The target was a PilZ domain-containing protein from Gammaproteobacteria.

Target sequence: MGSALDPFPSTLGGLKTMGGKPNLRQQQRISTRLSVTVTNEEGNSLTCQTANLSRAGMMVECESDRIDALISDHRTIAPKDPVALDVHFSVPVVTVQSVNVAARCHVVHLRRISRKLFHLGLQFSHFEGNGHDYVDQFVSRKLADD

Starting minibinder sequence: SIFDEPIDYSIEQIEERVNLLYRIVSALQKDPGAFSDEVVEKIFNFVKRLGDHTAEKLKKDPDNELLIRFQDELRNILHFLFEFLRQ

Here is the predicted structure of the unmutated complex.
């Protein structure tokens, strides 16, 4: 494939249209179904399944009738004043072992996908202990198997 | 600006916006000051709206591989911008 120059829109002129995607390695996702317990600051908990996982976050499928107990106003998602949730989940490691991972997350987005289900997008902000290393290793193994 | 207008896009227009967003992300990775925080906040909200639009199109055409890919890419961009703005 040869290089080509495209006309730029006048509002963002000067940006080149050729080239590859940026390196978003931390956001590369694997499809995986892990049981995750999500807890808010008030101690309300909900057990859900992940839809996907990256080194930097997860997508969680939650039941619509229970999401309000975790997030009182899901329509106000602001990076400068994020909604925080804690997650606990077991990550497979070598052979037949799993380790428990505990992390604080920020809610990035919340999208209704059906009458019964929401997708809850979470970004990890802090891991207890070595949790980040276990998540990184698991995601890396799954990406290598592809 | 395109970041403030209602979104009613064809699949081709969604692709064009995703390509633009990748260039913006690349610029921010190279120079965190390439855009003001106010501009990055507008871009973040635009990515949210575009992701919702893409999800609605995917409901009507659920096996469309381009829409599936764009939804995944927009999610990755959204998470990058979220972390960028939070710091």
């Amino acid at each position: 494939m040869g290089s080509a120059l495209d006309p730029f829109p006048s509002t963002l002129g000067g940006l080149k249209t050729m080239g590859g995607k940026p390196n978003l390695r931390q956001q590369q996702r694997i499809s995986t179904r892990l049981s995750v317990t999500v807890t808010n600051e008030e101690g309300n908990s909900l057990t859900c399944q992940t839809a996907n996982l990256s080194r930097a976050g997860m997508m969680v499928e939650c039941e619509s009738d229970r999401i309000d107990a975790l997030i009182s106003d899901h329509r106000t998602i602001a990076p400068k004043d994020p909604v925080a949730l804690d997650v606990h989940f077991s990550v497979p490691v070598v052979t037949v072992q799993s380790v428990n991972v505990a992390a604080r997350c920020h809610v990035v987005h919340l999208r209704r996908i059906s009458r019964k289900l929401f997708h809850l997008g979470l970004q990890f902000s802090h891991f207890e202990g070595n949790g980040h290393d276990y998540v990184d290793q698991f995601v890396s193994r799954k990406l290598a198997d592809d | 600006s395109i970041f403030d207008e209602p979104i009613d896009y064809s699949i081709e227009q969604i692709e064009e916006r995703v390509n633009l967003l990748y260039r913006i992300v690349s610029a921010l990775q190279k120079d965190p000051g390439a855009f003001s925080d106010e501009v990055v906040e507008k871009i973040f909200n635009f990515v949210k709206r575009l992701g919702d639009h893409t999800a609605e199109k995917l409901k009507k055409d659920p096996d469309n591989e381009l829409l599936i890919r764009f939804q995944d890419e927009l999610r990755n961009i959204l998470h990058f911008l979220f972390e960028f703005l939070r710091q």

All structures and binding outcomes here were predictions, with no experimental measurements behind them.

## Mutant 1: H79->Q

Should H79->Q be made in the binder's helix 3, the prediction ran, recognition of the target would deteriorate. Histidine had nestled among target Q27, V108, G121 and Q123, hydrogen-bonding to R29 and Q123. Glutamine kept the R29 bond and reached the target's L122 backbone, but lost G121 and Q123. A flexible amide probably filled this site less well than a flat ring. The starting design remained the parent, the best design so far.

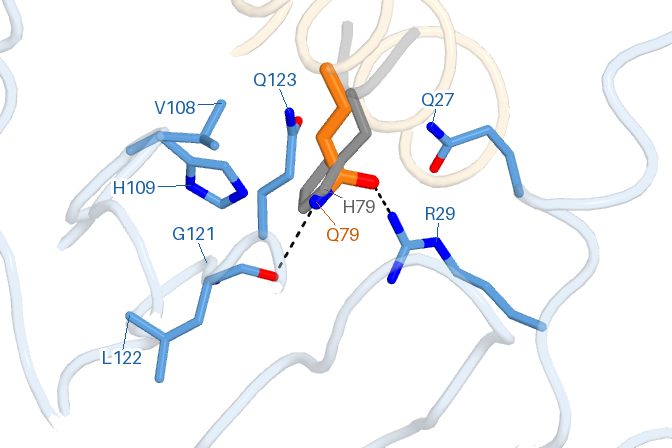
Binder edit H79->Q, with the old side chain gray, the new one orange, and target residues including R29, V108 and Q123 blue. These views use one predicted model apiece and draw its polar contacts as dashes; the description keeps to bonds found in a majority of the models.

## Mutant 2: F82->N

When F82->N was introduced into helix 3, predicted binding was greatly weakened. Phenylalanine had lain against target P79 and the strand residues H106, V107 and V108. The mutant could not be placed reliably on the target, but a small polar amide was presumably a poor match for this largely nonpolar patch.

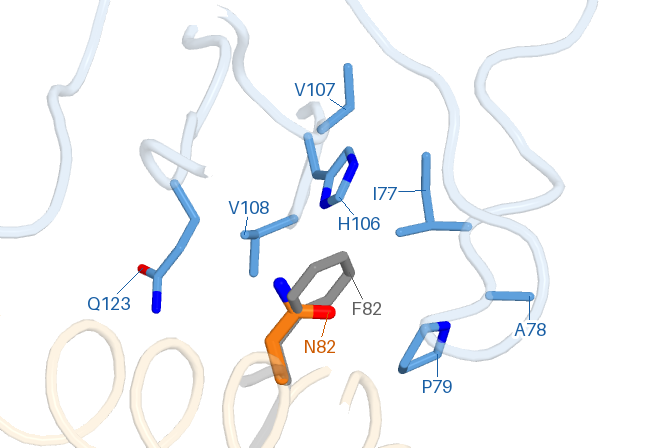
F82->N laid onto the parent's pose, near target P79, H106, V107 and V108.

## Mutant 3: N76->D

Modelling estimated that N76->D, in helix 3, boosted binding. Aspartate kept asparagine's contact with target Q27 and added a salt bridge to target R29. The gain plausibly came from placing a negative charge beside the arginine with almost no change in shape. This mutant became the parent.

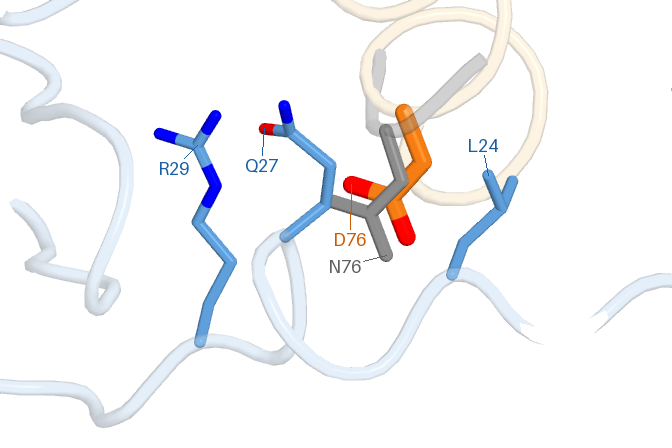
N76->D beside target L24, Q27 and R29.

## Mutant 4: H79->F

In mutant H79->F, predicted target binding was about preserved. Phenylalanine gave up histidine's hydrogen bonds to target Q123 and its contact with Q27, but fitted against R29, V108, G121, L122 and Q123. Set beside the glutamine result, this suggested that a ring mattered more here than hydrogen bonding. The parent kept H79.

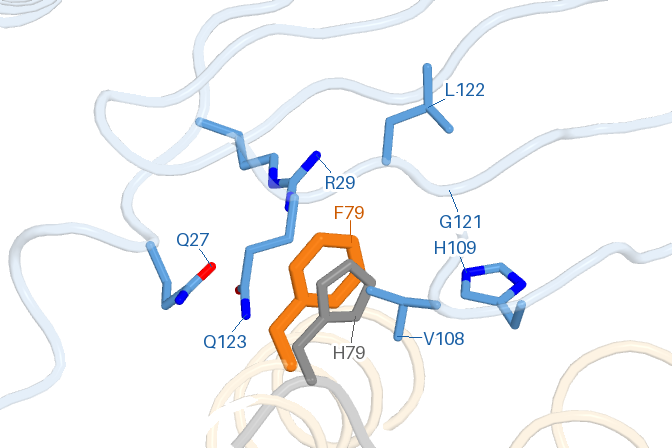
H79->F among target R29, V108, G121, L122 and Q123.

## Mutant 5: F82->L and E83->K

Computed affinity following F82->L and E83->K turned out far lower, and no dependable complex emerged. Leucine removed the ring from the patch around target P79 and V108, while lysine reversed the charge of a residue that had only grazed target Q123. Mutant 2 made the lost ring the likelier cause, although these edits were not separated.

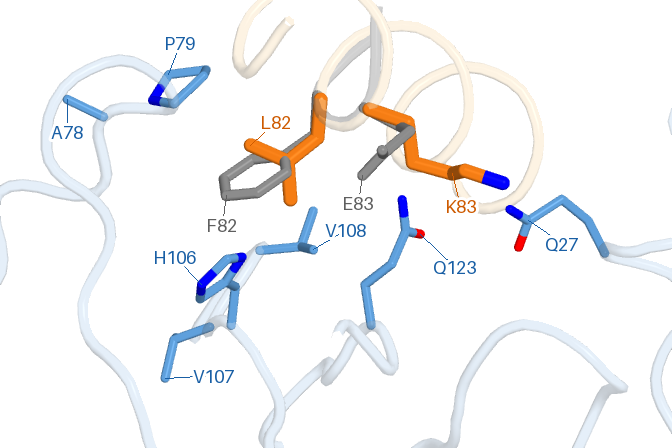
F82->L and E83->K laid onto the parent's pose, near target P79, H106, V108 and Q123.

## Mutant 6: F80->A and E83->Y

Binding was evaluated for F80->A with E83->Y, a helix 3 pair that was predicted to help. Binder F80 had rested on target L24, whereas alanine only brushed L24 and Q27. Tyrosine, like glutamate before it, hardly reached target Q123. Elsewhere, binder F44 met target V108 and binder R86 bonded to the target's P79 backbone, while binder H79 traded its side-chain contacts with target Q27 and Q123 for G121. The binder may have settled differently, but neither edit could be credited alone. Both were carried forward.

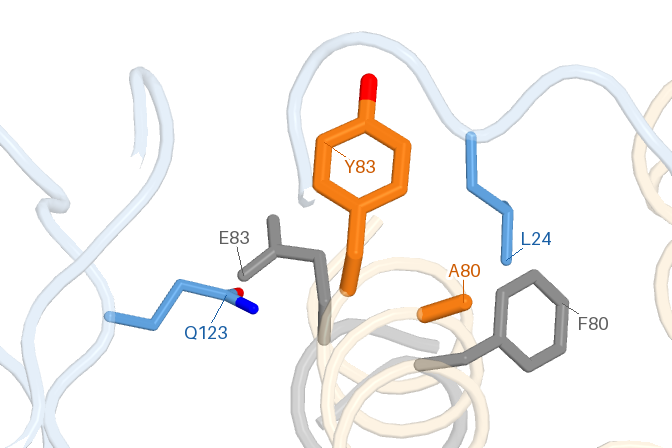
F80->A and E83->Y with target L24 and Q123.

## Mutant 7: G51->N

Were G51->N made in helix 2, recognition was expected to continue much as before. Glycine had scarcely met target R111, and asparagine hydrogen-bonded to it through the binder's backbone, which needed no particular side chain. Other contacts came and went, and the edit was not kept.

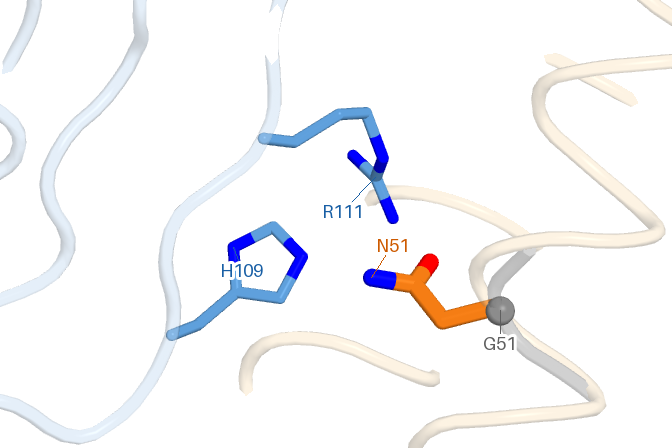
G51->N near target H109 and R111.

## Mutant 8: A55->F

When A55->F was introduced into helix 2, modelled binding improved. Alanine had only skimmed target R111, whereas phenylalanine lay against both R111 and I113. Binder Q71 and the backbone of binder G51 also gained hydrogen bonds to that arginine. The ring probably covered nonpolar strand surface beyond alanine's reach, and may have steadied the arginine for its polar partners. This mutant became the parent.

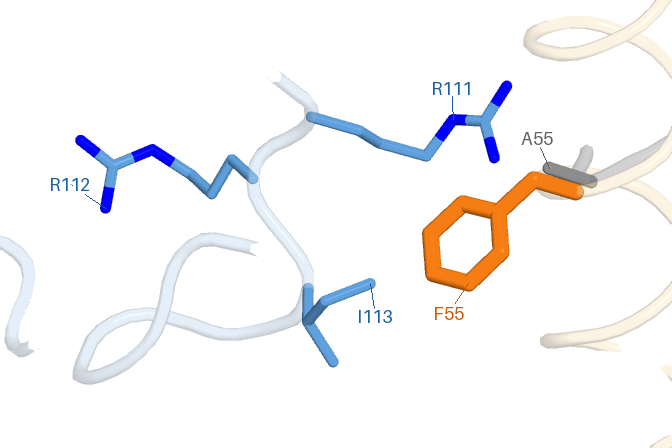
A55->F beside target R111, R112 and I113.

## Mutant 9: Y22->F

The model estimated that Y22->F, in helix 1, did not appreciably change binding. Either ring leaned on target K21 and P22, so the hydroxyl appeared dispensable against this loop. The parent kept Y22.

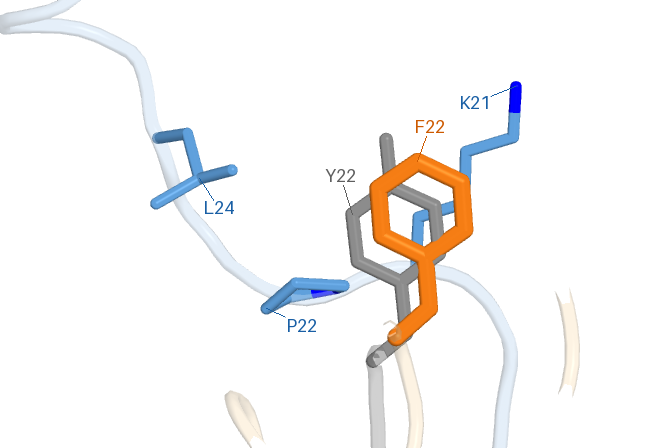
Y22->F with target K21, P22 and L24.

## Mutant 10: G51->Y

Mutant G51->Y had diminished predicted binding. Tyrosine reached target H109, but the hydrogen bonds from the binder's position 51 backbone and Q71 to target R111 disappeared, and binder F55 lost target I113. Since asparagine had been tolerated, the larger ring probably crowded the arrangement around the arginine.

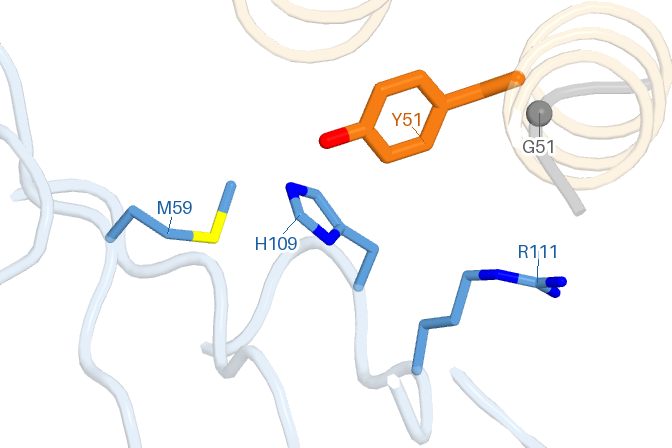
G51->Y near target M59, H109 and R111.

## Mutant 11: R75->I

Predicted affinity following R75->I, in helix 3, turned out essentially unchanged. The binder's arginine had sat against target R29, pairing two positive charges. Isoleucine touched target M59 instead, and binder D76 regained its salt bridge to R29, which had lapsed in the parent. The contacts did not explain why this brought no gain, and R75 stayed.

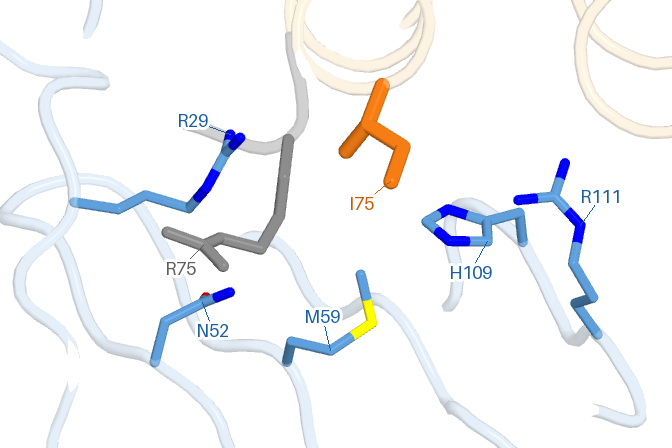
R75->I near target R29, M59 and H109.

## Mutant 12: V39->W

Binding was evaluated for V39->W, in helix 2, which neither helped nor hurt in the prediction. Valine had made no lasting contact, while tryptophan reached F8 in a loop near the target's N-terminus. That loop may have been too mobile to reward extra nonpolar contact. The edit was set aside.

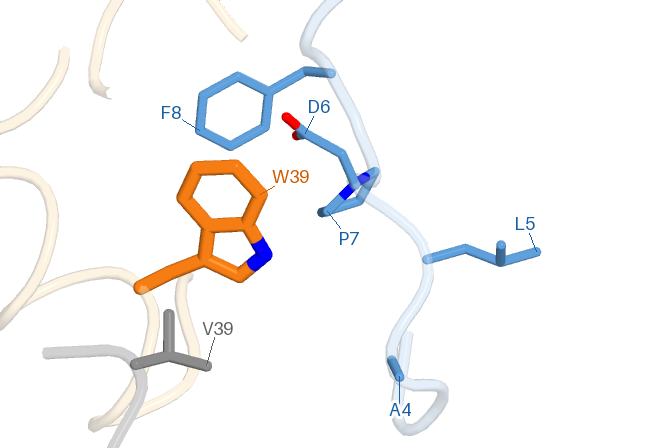
V39->W beside target D6, P7 and F8.

## Mutant 13: Y22->F and R75->I

Should Y22->F and R75->I be combined, the forecast was that recognition would stay about level. Binder F22 held tyrosine's place against target K21 and P22, and binder I75 met target R29, M59 and H109 without the charge repulsion. Edits that had been neutral separately stayed neutral together, and the parent stood.

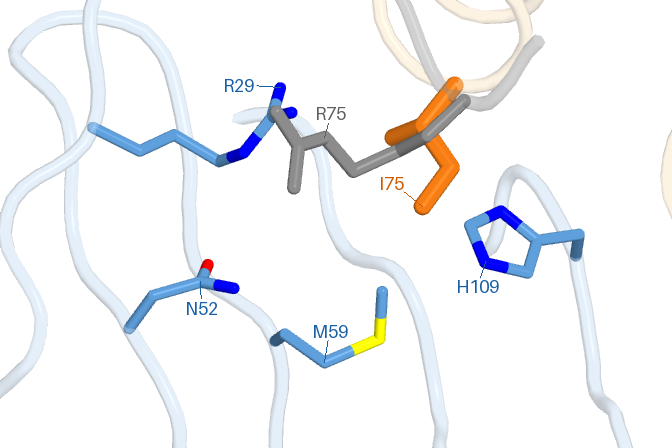
The R75->I edit with target R29, N52, M59 and H109.

## Mutant 14: F35->Y

When F35->Y was introduced into the loop between binder helices 1 and 2, computed binding was left essentially unchanged. Phenylalanine had touched target P7, whereas tyrosine found no consistent partner. Binder Y83 gained a hydrogen bond to target D6, and binder A80 met target F8. Contacts with this end of the target again seemed to count for little, and F35 stayed.

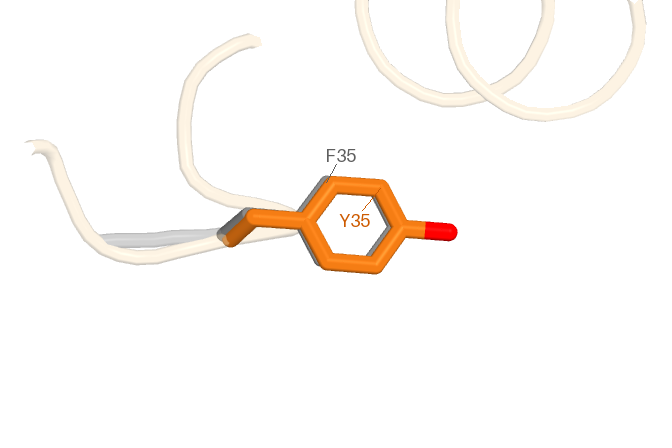
F35->Y with the parent laid onto the mutant's pose and no target residue close enough to draw.

## Mutant 15: F55->M

Modelling estimated that F55->M diminished binding. Methionine still touched target R111 but no longer I113, and the hydrogen bonds from binder G51 and Q71 to R111 were lost. This undid the contacts gained in mutant 8, suggesting that a broad, rigid ring served the site better than a flexible nonpolar chain.

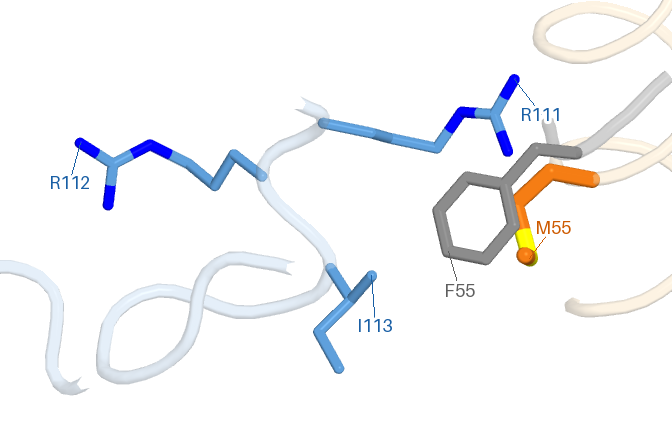
F55->M beside target R111, R112 and I113.

## Mutant 16: R75->Y

In mutant R75->Y, modelled target binding was roughly preserved. Tyrosine kept the contact with target R29 and spread across M59, H109 and G121, while binder D72 and D76 formed salt bridges to R29. Binder F44 lost target V108 and binder D76 lost target Q27, which may have offset those gains. The edit was not kept.

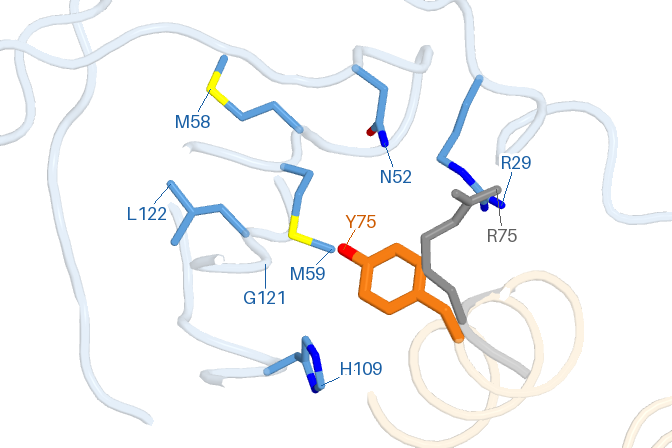
R75->Y among target R29, M59, H109 and G121.

## Mutant 17: H79->F and Y83->G

Computed affinity following H79->F and Y83->G came out about the same. Phenylalanine kept the contact with target V108 and the backbone hydrogen bond to Q123, and also lay against R29, G121, L122 and Q123. Glycine, like tyrosine, only grazed target Q123. Binder Y83 thus looked dispensable, though the new ring could have masked a loss. Neither edit was retained.

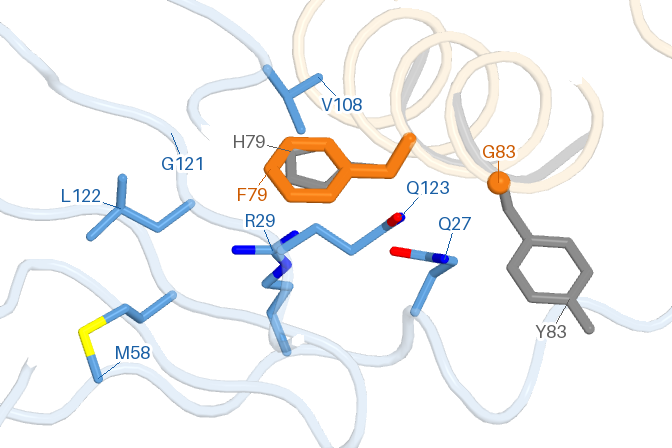
H79->F and Y83->G near target R29, V108, G121 and Q123.

## Mutant 18: D76->F

Binding was evaluated for D76->F, which was predicted to hurt severely. Aspartate had sat against target Q27, and the mutant gave no trustworthy bound structure. Both asparagine and aspartate had been accommodated here, so a bulky nonpolar ring in a tight polar site was a likelier cause than lost charge alone.

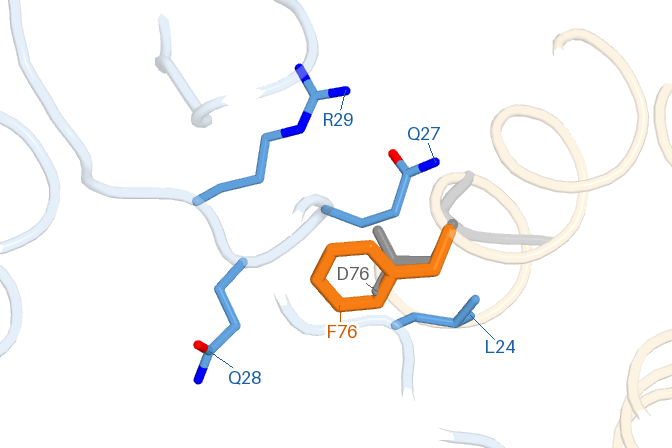
D76->F laid onto the parent's pose, near target L24, Q27, Q28 and R29.

## Mutant 19: I11->V and R75->I

Were I11->V and R75->I made together, recognition was expected to continue largely unaltered. Binder position 11, in helix 1, had no stable contact with the target in either form. Binder I75 met target M59 and H109, and binder D76 again bridged to target R29 while slipping off its packing against Q27. The parent was retained.

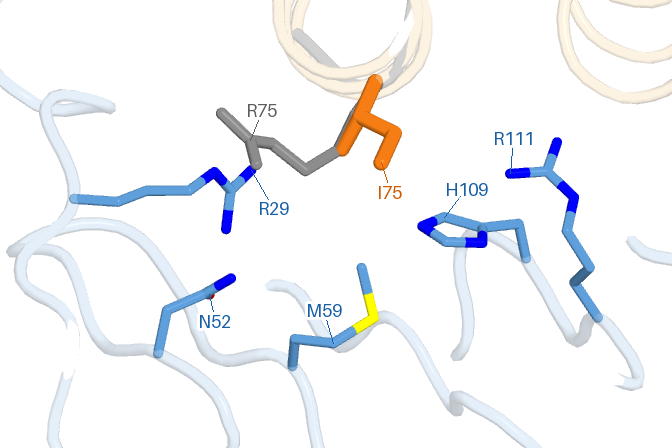
The R75->I edit near target R29, M59, H109 and R111.

## The resulting design and the target's preferences

The best design was mutant 8, which carried A55->F, N76->D, F80->A and E83->Y. It was predicted to bind far better than the start, with a confidently modelled interface.

Final sequence: SIFDEPIDYSIEQIEERVNLLYRIVSALQKDPGAFSDEVVEKIFNFVKRLGDHTFEKLKKDPDNELLIRFQDELRDILHALFYFLRQ

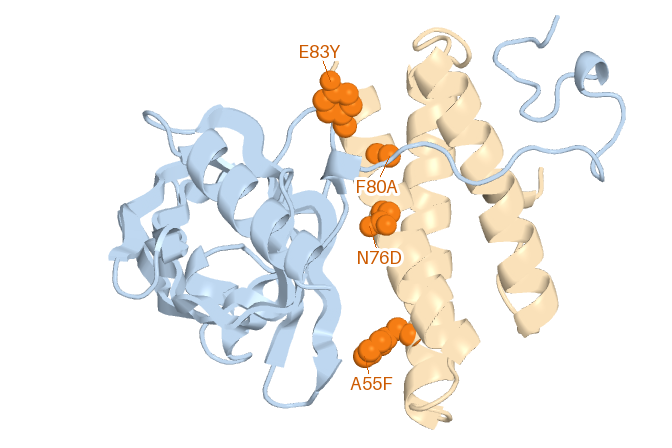
The whole final complex, with the target pale blue, the binder pale orange and the side chains that differ from the start as orange spheres.

The predictions favored a binder that covered the target's strands with rings from helices 2 and 3. They preferred phenylalanine at binder position 82, against target P79 and H106 to V108, and at position 55, against target R111 and I113. Binder position 79 accepted histidine or phenylalanine beside target V108. Position 76 did best with a small acidic side chain near target Q27 and R29, although its salt bridge was not always present. Binder A80 and Y83 were favored as a pair. Salt bridges from binder D52 to target R111 and from binder E73 to target K21 were present at both start and finish, but were never tested by an edit.

The predictions were largely indifferent to the edits tried at binder positions 11, 22, 35, 39 and 75, even those that added contacts or removed a charge clash. They favored avoiding bulky rings at binder positions 51 and 76, flexible replacements for the rings at 55 and 79, and loss of the ring at 82.